Researcher: This site on a YybH family protein mixes greasy side chains, glycine-rich strand with little to grip, and acidic loop residues. How does a minibinder satisfy all three?

The target is: MTQRKIAEHPHQIAERVAEFVKDGDMEGVLSMFHPDCRVAMDPDGAPMEGHDGVRQIFQDFVANRLILKPSVSGEMINGDTALLQGEWTIEDHDGNIVGGGVSTEVTKRMDHGGWTYFIDCPLRVPKPVCS

The starting binder is: MPLTEDEELEAYFRRLARKFAEGFVEFLGGGFDPRKVAPEQFLIIVRPLFTPEQQEFLERNADRLIRIFEEELRRAIRAAR

Backbone model:
């Protein structure tokens, strides 16, 4: 019955996620992530994977309807793939800052035309390469 | 003597706390007021990185772990100034 907004542009994914979290809508949050996505919550550890991983990450955020404040500062689109860079904070309803950081994401356009996160690095790039 | 499981989990938590504190300071700069951060809420962010059994450790030790995050946040602020 309810139709959820898609992200028609890669830079809209973050604001859609924030809206879905505020609305308590986990399925909306999941729709902003590719089913095969990887999320590097611990940049030195294994990524969390797929919608199971995303549900685990966002479970408490959605349950508490936390206020995500994303800001996309860079976007580079190549066909059905885009690289994003941005910043984020999470606040509770008392205005306390729960978290924040600088992020990098790779996004993909799905067959239905909506963009989703394919790789999400909330704390920049995971696992530095030896150089 | 090898670390106990609780000592291993605390070491893991401190590594996560350091990474997140450094990321937070990178975004906000070293001059922000750390009193505006809710350290008790940091556990919400890292909880998904622990198994359900390990999450019992977080609950039992919440007050101490919150203080560890506060320490790492202050360390990151000092390093950025």
């Amino acid at each position: 019955m309810t139709q959820r907004k898609i992200a028609e542009h890669p830079h809209q994914i973050a604001e859609r996620v924030a809206e879905f979290v505020k609305d308590g809508d986990m399925e909306g949050v999941l729709s902003m992530f590719h089913p095969d996505c990887r999320v590097a919550m611990d940049p030195d550890g294994a990524p969390m994977e797929g919608h199971d991983g995303v549900r685990q990450i966002f479970q408490d955020f959605v349950a508490n309807r936390l206020i995500l404040k994303p800001s996309v500062s860079g976007e580079m689109i190549n066909g059905d793939t885009a690289l994003l860079q941005g910043e984020w904070t999470i606040e509770d309803h008392d205005g306390n800052i729960v978290g924040g950081g600088v992020s990098t994401e790779v996004t993909k356009r799905m067959d239905h035309g909506g963009w989703t996160y394919f790789i999400d690095c909330p704390l920049r790039v995971p696992k530095p390469v030896c150089s | 003597m090898p670390l106990t499981e609780d000592e291993e989990l605390e070491a893991y938590f401190r590594r996560l706390a350091r990474k997140f504190a450094e990321g937070f300071v990178e975004f906000l700069g070293g001059g922000f007021d750390p009193r505006k951060v809710a350290p008790e809420q940091f556990l919400i962010i890292v909880r998904p990185l622990f198994t359900p059994e390990q999450q019992e450790f977080l609950e039992r030790n919440a007050d101490r772990l919150i203080r560890i995050f506060e320490e790492e946040l202050r360390r990151a602020i000092r390093a950025a100034r």

Modeller: It uses two helices and their connecting loop. Every structure here, and every verdict on binding, is computed rather than measured. Each mutant is compared with the reference, the best design so far.

Researcher: Would you keep Phe20→Leu, in the binder's first helix, or drop it?

Modeller: Drop it; predicted binding suffers. Leucine still meets target Leu123, but probably fills the space less well than the ring. Binder Arg15 also loses its salt bridge to target Asp44.

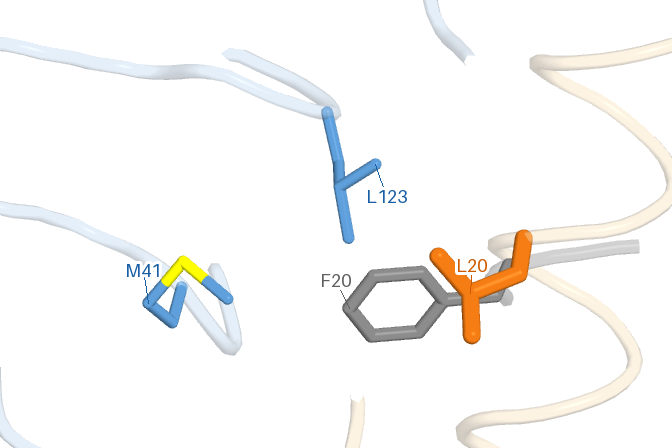
Phe20→Leu beside target Met41 and Leu123, with the old side chain gray, the new one orange and target residues blue. Throughout, dashed lines are the polar contacts of just the one model drawn; a bond that most other predictions lack is treated as absent in the text.

Researcher: Should I prioritize Phe27→Ala, further along that helix?

Modeller: Yes, predicted binding rises. Phenylalanine lies against target Glu87, Thr89 and Gly101. Alanine sits over Gly100 and Gly101, while binder Leu28 gains target Thr89 and Ile97. A small side chain may let the helix settle against the flat strand. This becomes the reference.

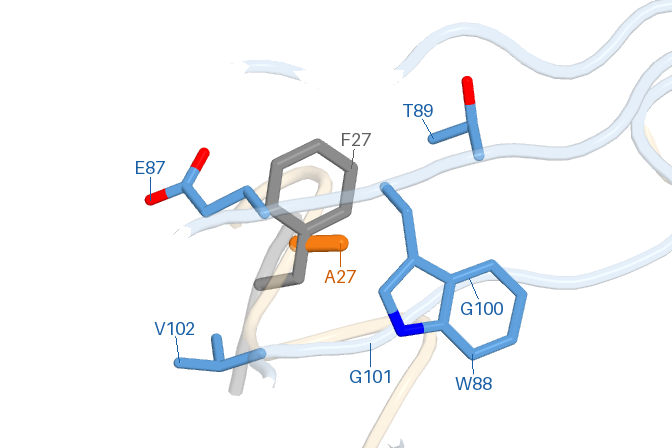
Phe27→Ala with target Glu87, Thr89, Gly100 and Gly101.

Researcher: If we swap in Pro48→Leu, in the second helix, does the binder hold on any differently?

Modeller: Yes, it loses hold in the model. Both residues touch target Met48, Gln56 and Ile57, but binder Ile44 loses contact with target Asp60. The longer side chain may nudge the helix out of place.

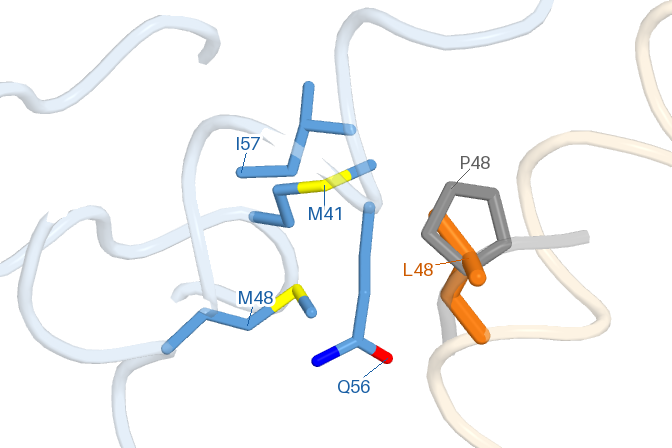
Pro48→Leu with target Met48, Gln56 and Ile57.

Researcher: Is the binder improved by Glu26→Arg/Pro48→Met?

Modeller: It appears not; predicted binding is much worse. No reliable bound arrangement emerges. Binder Glu26, in the first helix, normally pairs with target Arg124, so arginine could repel it. Losing the compact proline may also hurt, and the effects can't be separated.

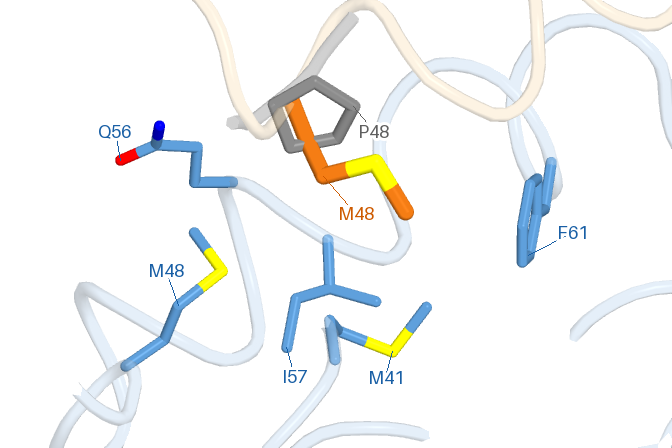
Pro48→Met with target Met48, Gln56 and Ile57.

Researcher: How would Leu49→Thr, in the second helix, change engagement with the target?

Modeller: It is expected to weaken engagement. Leucine rests against target Met41 and Asp42, whereas threonine only grazes Met41. This loop seems to need a longer nonpolar side chain.

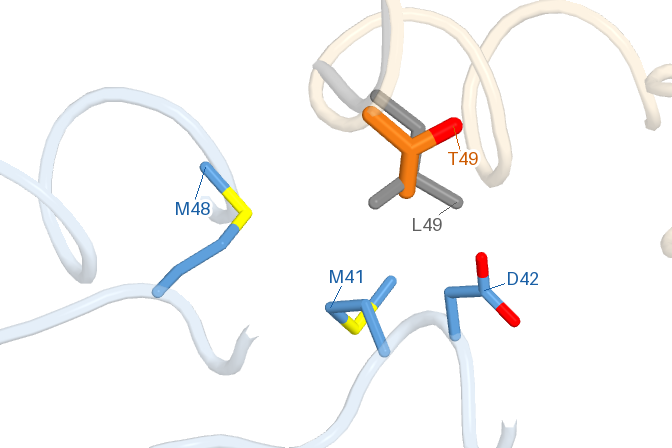
Leu49→Thr with target Met41 and Asp42.

Researcher: Would you keep Leu28→Lys/Leu49→Arg?

Modeller: Drop it; predicted binding suffers badly. Lysine retains target Thr89 but loses Ile97. Arginine leaves target Asp42, touches Met41 and Met48, and hydrogen-bonds to the Ala46 backbone. Putting charges against greasy surfaces probably costs more than that bond repays, though either mutation could dominate.

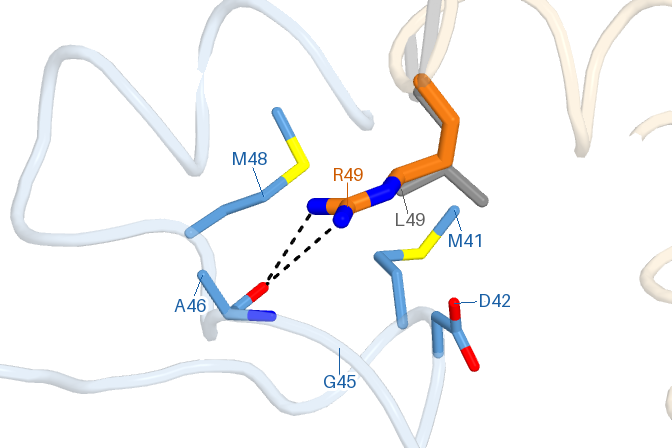
Leu49→Arg with target Met41, Asp42, Ala46 and Met48.

Researcher: Does Glu26→Gly/Gln41→Phe deserve priority?

Modeller: No, predicted binding falls sharply. The model cannot place this mutant with confidence. Glycine removes the salt bridge to target Arg124 and may loosen the first helix. In the second, a bulky ring replaces the glutamine beside target Val98. Either could be responsible.

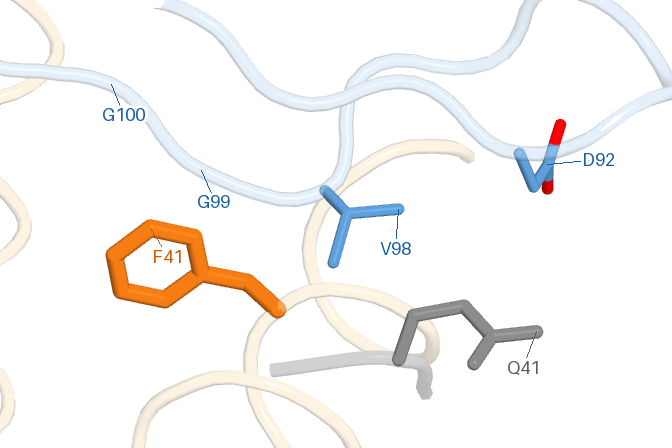
Gln41→Phe, laid onto the earlier design's pose, with target Asp92 and Val98.

Researcher: With Leu49→Pro, does the binder hold on differently?

Modeller: Yes, it is predicted to lose much of its hold. Its position on the target becomes uncertain. Proline lacks leucine's reach toward target Met41 and Asp42, and a second consecutive proline probably distorts the helix.

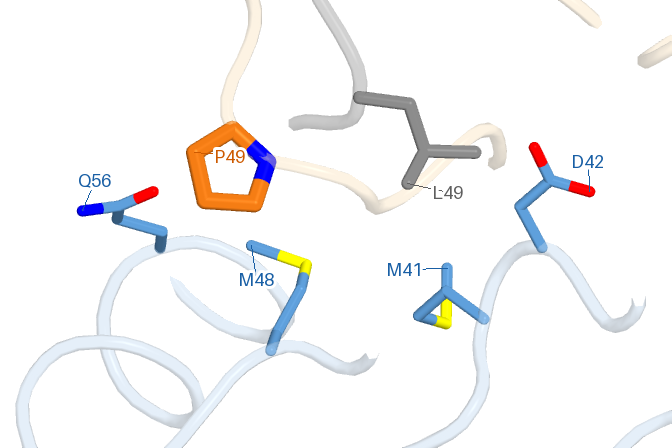
Leu49→Pro, laid onto the earlier design's pose, with target Met41 and Asp42.

Researcher: Is Gly23→His, in the first helix, an improvement?

Modeller: It appears not; modelled binding worsens. Glycine just brushes target Gly100, Gly101 and Leu123. Histidine contacts Leu123 and Arg124 and hydrogen-bonds to the Leu123 backbone, but binder Ala27 loses target Gly100. The added bulk may prop the helix away from the strand.

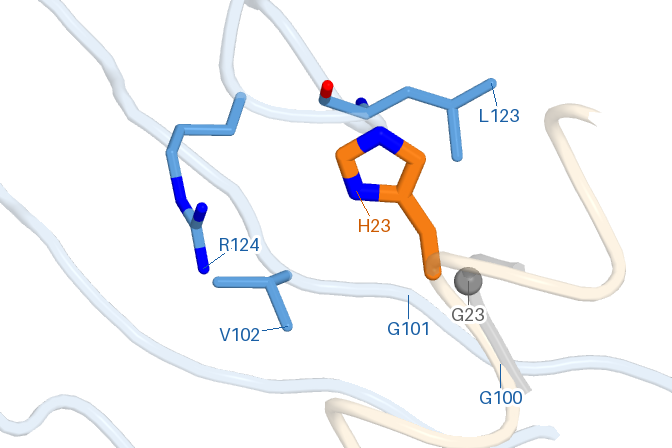
Gly23→His with target Gly100, Gly101, Leu123 and Arg124.

Researcher: How would Ile45→Leu/Leu49→Ala, both in the second helix, affect engagement?

Modeller: They weaken it, by prediction. Leu45 keeps target Phe61 but gives up Val98, and Ala49 no longer reliably reaches Met41 or Asp42. Both reduce nonpolar contact, so neither takes the blame alone.

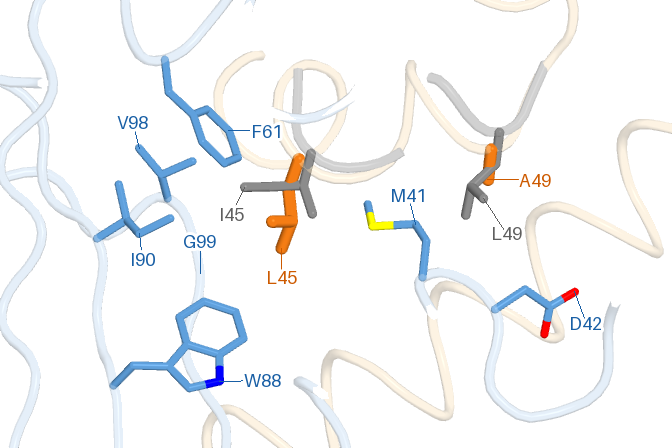
Ile45→Leu/Leu49→Ala with target Met41, Asp42, Phe61 and Val98.

Researcher: Keep or drop Phe20→Tyr/Gln41→Lys?

Modeller: Keep it; predicted binding improves. Tyrosine preserves the ring against target Leu123 and adds a hydrogen bond to the target's Met41 backbone. Lysine retains target Val98 and forms a salt bridge with Asp92. Each adds a polar partner while keeping the old packing, so both may contribute. This is the new reference.

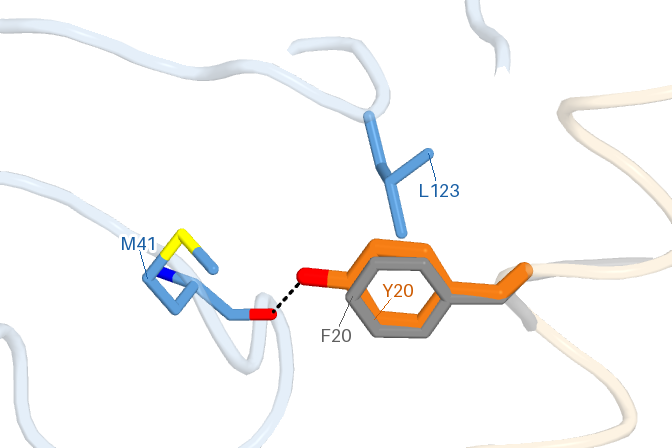
Phe20→Tyr with target Met41 and Leu123.

Researcher: Should I prioritize Lys41→Phe?

Modeller: No, computed binding drops steeply. Phenylalanine touches target Asp92 and Val98 as lysine does, but cannot make the salt bridge, and binder Ile45 loses target Val98. A flexible chain with a positive tip seems to suit this spot far better.

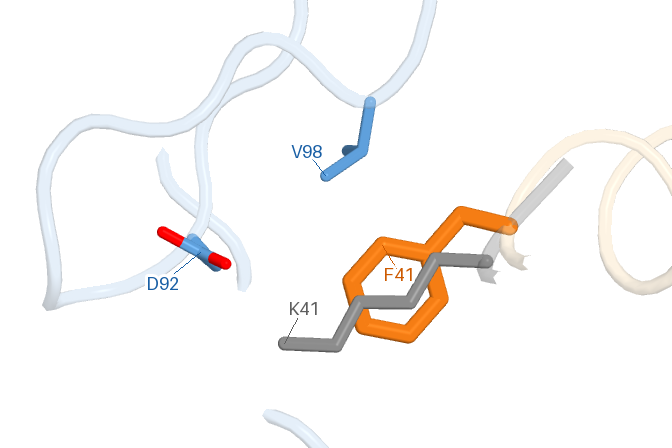
Lys41→Phe with target Asp92 and Val98.

Researcher: If we swap in Leu16→Ala/Arg47→Phe, does the hold change?

Modeller: Yes, the predicted hold is far weaker. In the first helix, alanine loses leucine's contact with target Asp42, and binder Arg15 loses its salt bridges to Asp42 and Asp44. In the second, phenylalanine merely skims target Asp60, arginine's former charge partner. Both acidic patches are less well served, and either may explain the loss.

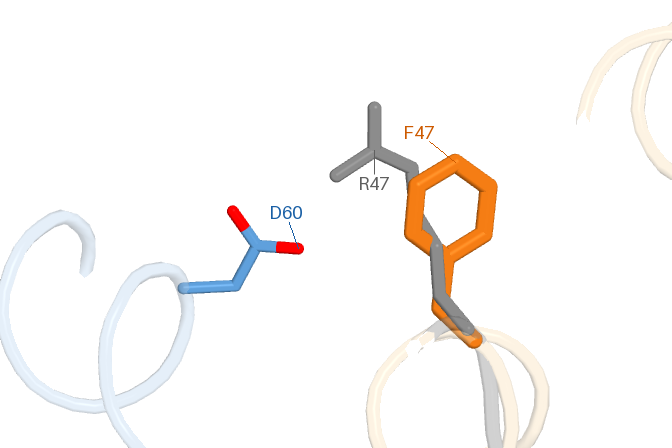
Arg47→Phe with target Asp60.

Researcher: Is the binder improved by Tyr20→Val?

Modeller: It appears not; predicted binding worsens greatly. Valine loses the bond to target Met41 and scarcely reaches Leu123 or Gly100. The backbone hydrogen bond between binder Phe24 and target Gly100 goes too. Together with the leucine result, this suggests position 20 needs an aromatic ring.

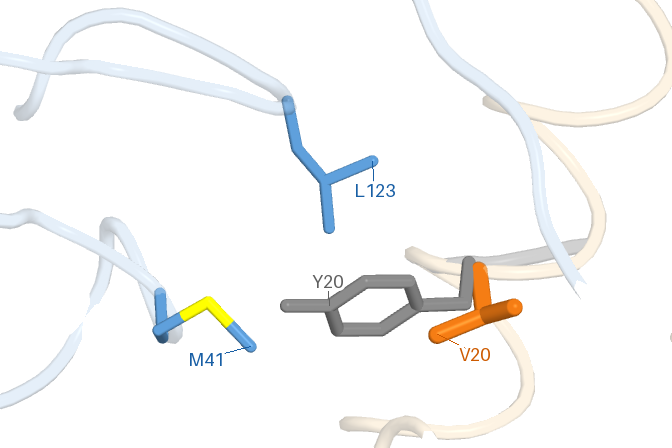
Tyr20→Val with target Met41 and Leu123.

Researcher: How would Lys36→Asn/Ala38→Gln, in the binder's loop, change engagement?

Modeller: Modelled engagement weakens. Both positions keep their backbone hydrogen bonds to target Ile97, and position 38 still touches Asn96. Farther away, binder Glu26 loses packing against target Arg124, and binder Leu49 against target Met48. The local contacts don't explain the result.

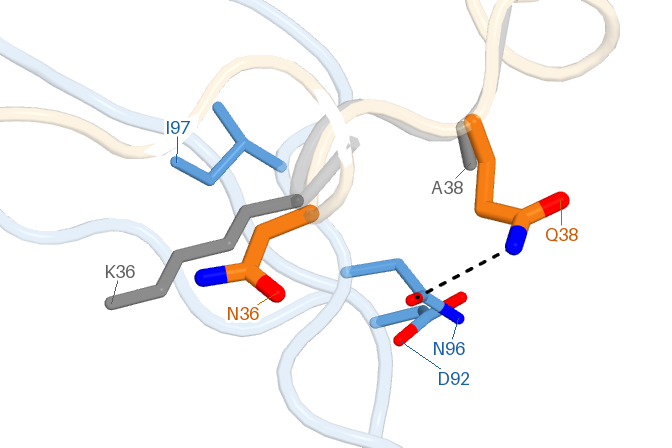
Lys36→Asn/Ala38→Gln with target Asn96 and Ile97.

Researcher: Would you keep Phe24→Leu/Ile66→Thr?

Modeller: Keep it; binding is predicted to improve. In the first helix, leucine trades phenylalanine's contacts with target Val98 and Gly99 for Gly100, retaining Ile97 and the backbone bond. Binder Tyr20 gains target Trp88, perhaps because the helix seats differently. Position 66, in the third helix, has no lasting target contact either way, but an indirect contribution is possible. Both mutations enter the reference.

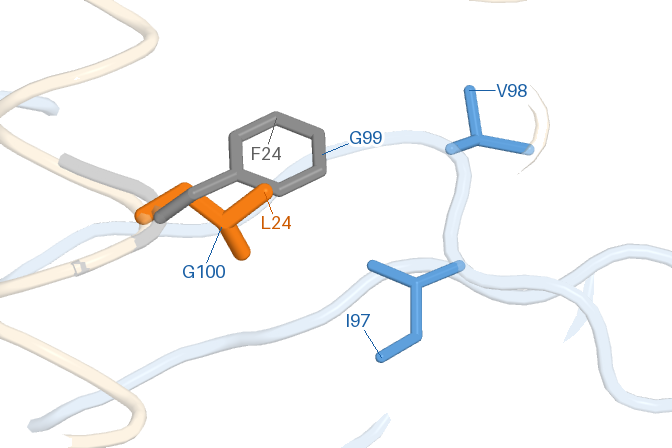
Phe24→Leu with target Ile97, Val98, Gly99 and Gly100.

Researcher: On this reference, should I prioritize Pro48→Leu?

Modeller: No, predicted binding falls again. Leucine adds contact with target Met41 and a backbone hydrogen bond to Gln56, but binder Tyr20 loses target Trp88 and binder Ile45 loses target Gly99. As before, extra bulk here seems to disturb the fit elsewhere.

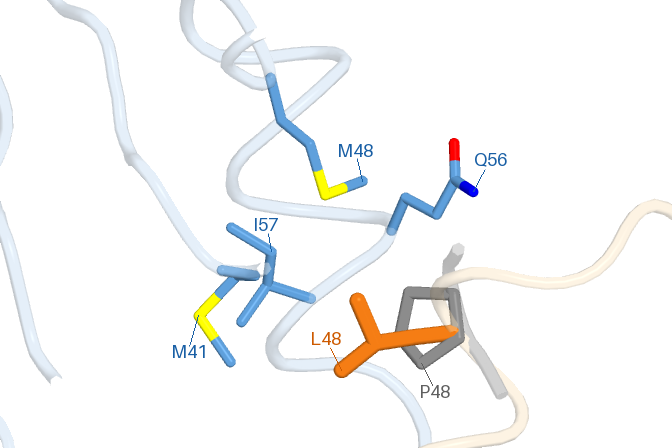
Pro48→Leu with target Met41, Met48, Gln56 and Ile57.

Researcher: Which design comes out best overall?

Modeller: The one carrying Phe20→Tyr/Phe24→Leu/Phe27→Ala/Gln41→Lys/Ile66→Thr. It is predicted to bind far better than the start, with a confidently modelled interface.

Its sequence is: MPLTEDEELEAYFRRLARKYAEGLVEALGGGFDPRKVAPEKFLIIVRPLFTPEQQEFLERNADRLTRIFEEELRRAIRAAR

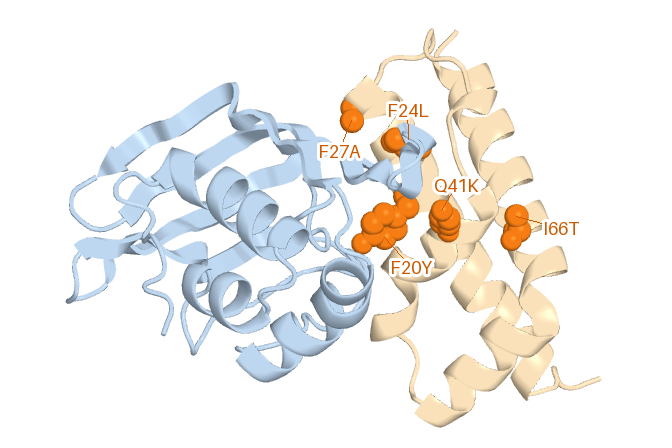
The final complex, with the target pale blue, the binder pale orange and side chains that differ from the start as orange spheres.

Researcher: What does this target want from a binder?

Modeller: The predictions favor modest side chains over the target's glycine-rich strand: binder Gly23 and Ala27, with Leu24 and Leu28 alongside. Position 20 is best served by a ring, with tyrosine reaching target Leu123, Trp88 and the Met41 backbone. The binder's loop grips target Ile97 through backbone hydrogen bonds.

In the second helix, they favor nonpolar Ile44 and Ile45 against target Phe61, compact Pro48 by target Ile57, and Leu49 against target Met41. Complementary charges complete the interface: binder Lys41 with target Asp92, Lys19 with Asp44, Arg47 with Asp60, and Glu26 with Arg124. The evidence is clearest for Lys41, since Glu26 and Arg47 change only alongside other mutations and Lys19 is untested.

The predictions argue against bulk at binder positions 23, 27 and 48, smaller aliphatic residues at 20, short or polar replacements at 49, and breaking those charge pairs. An extra hydrogen bond appears to be worth little if it costs the fit around it.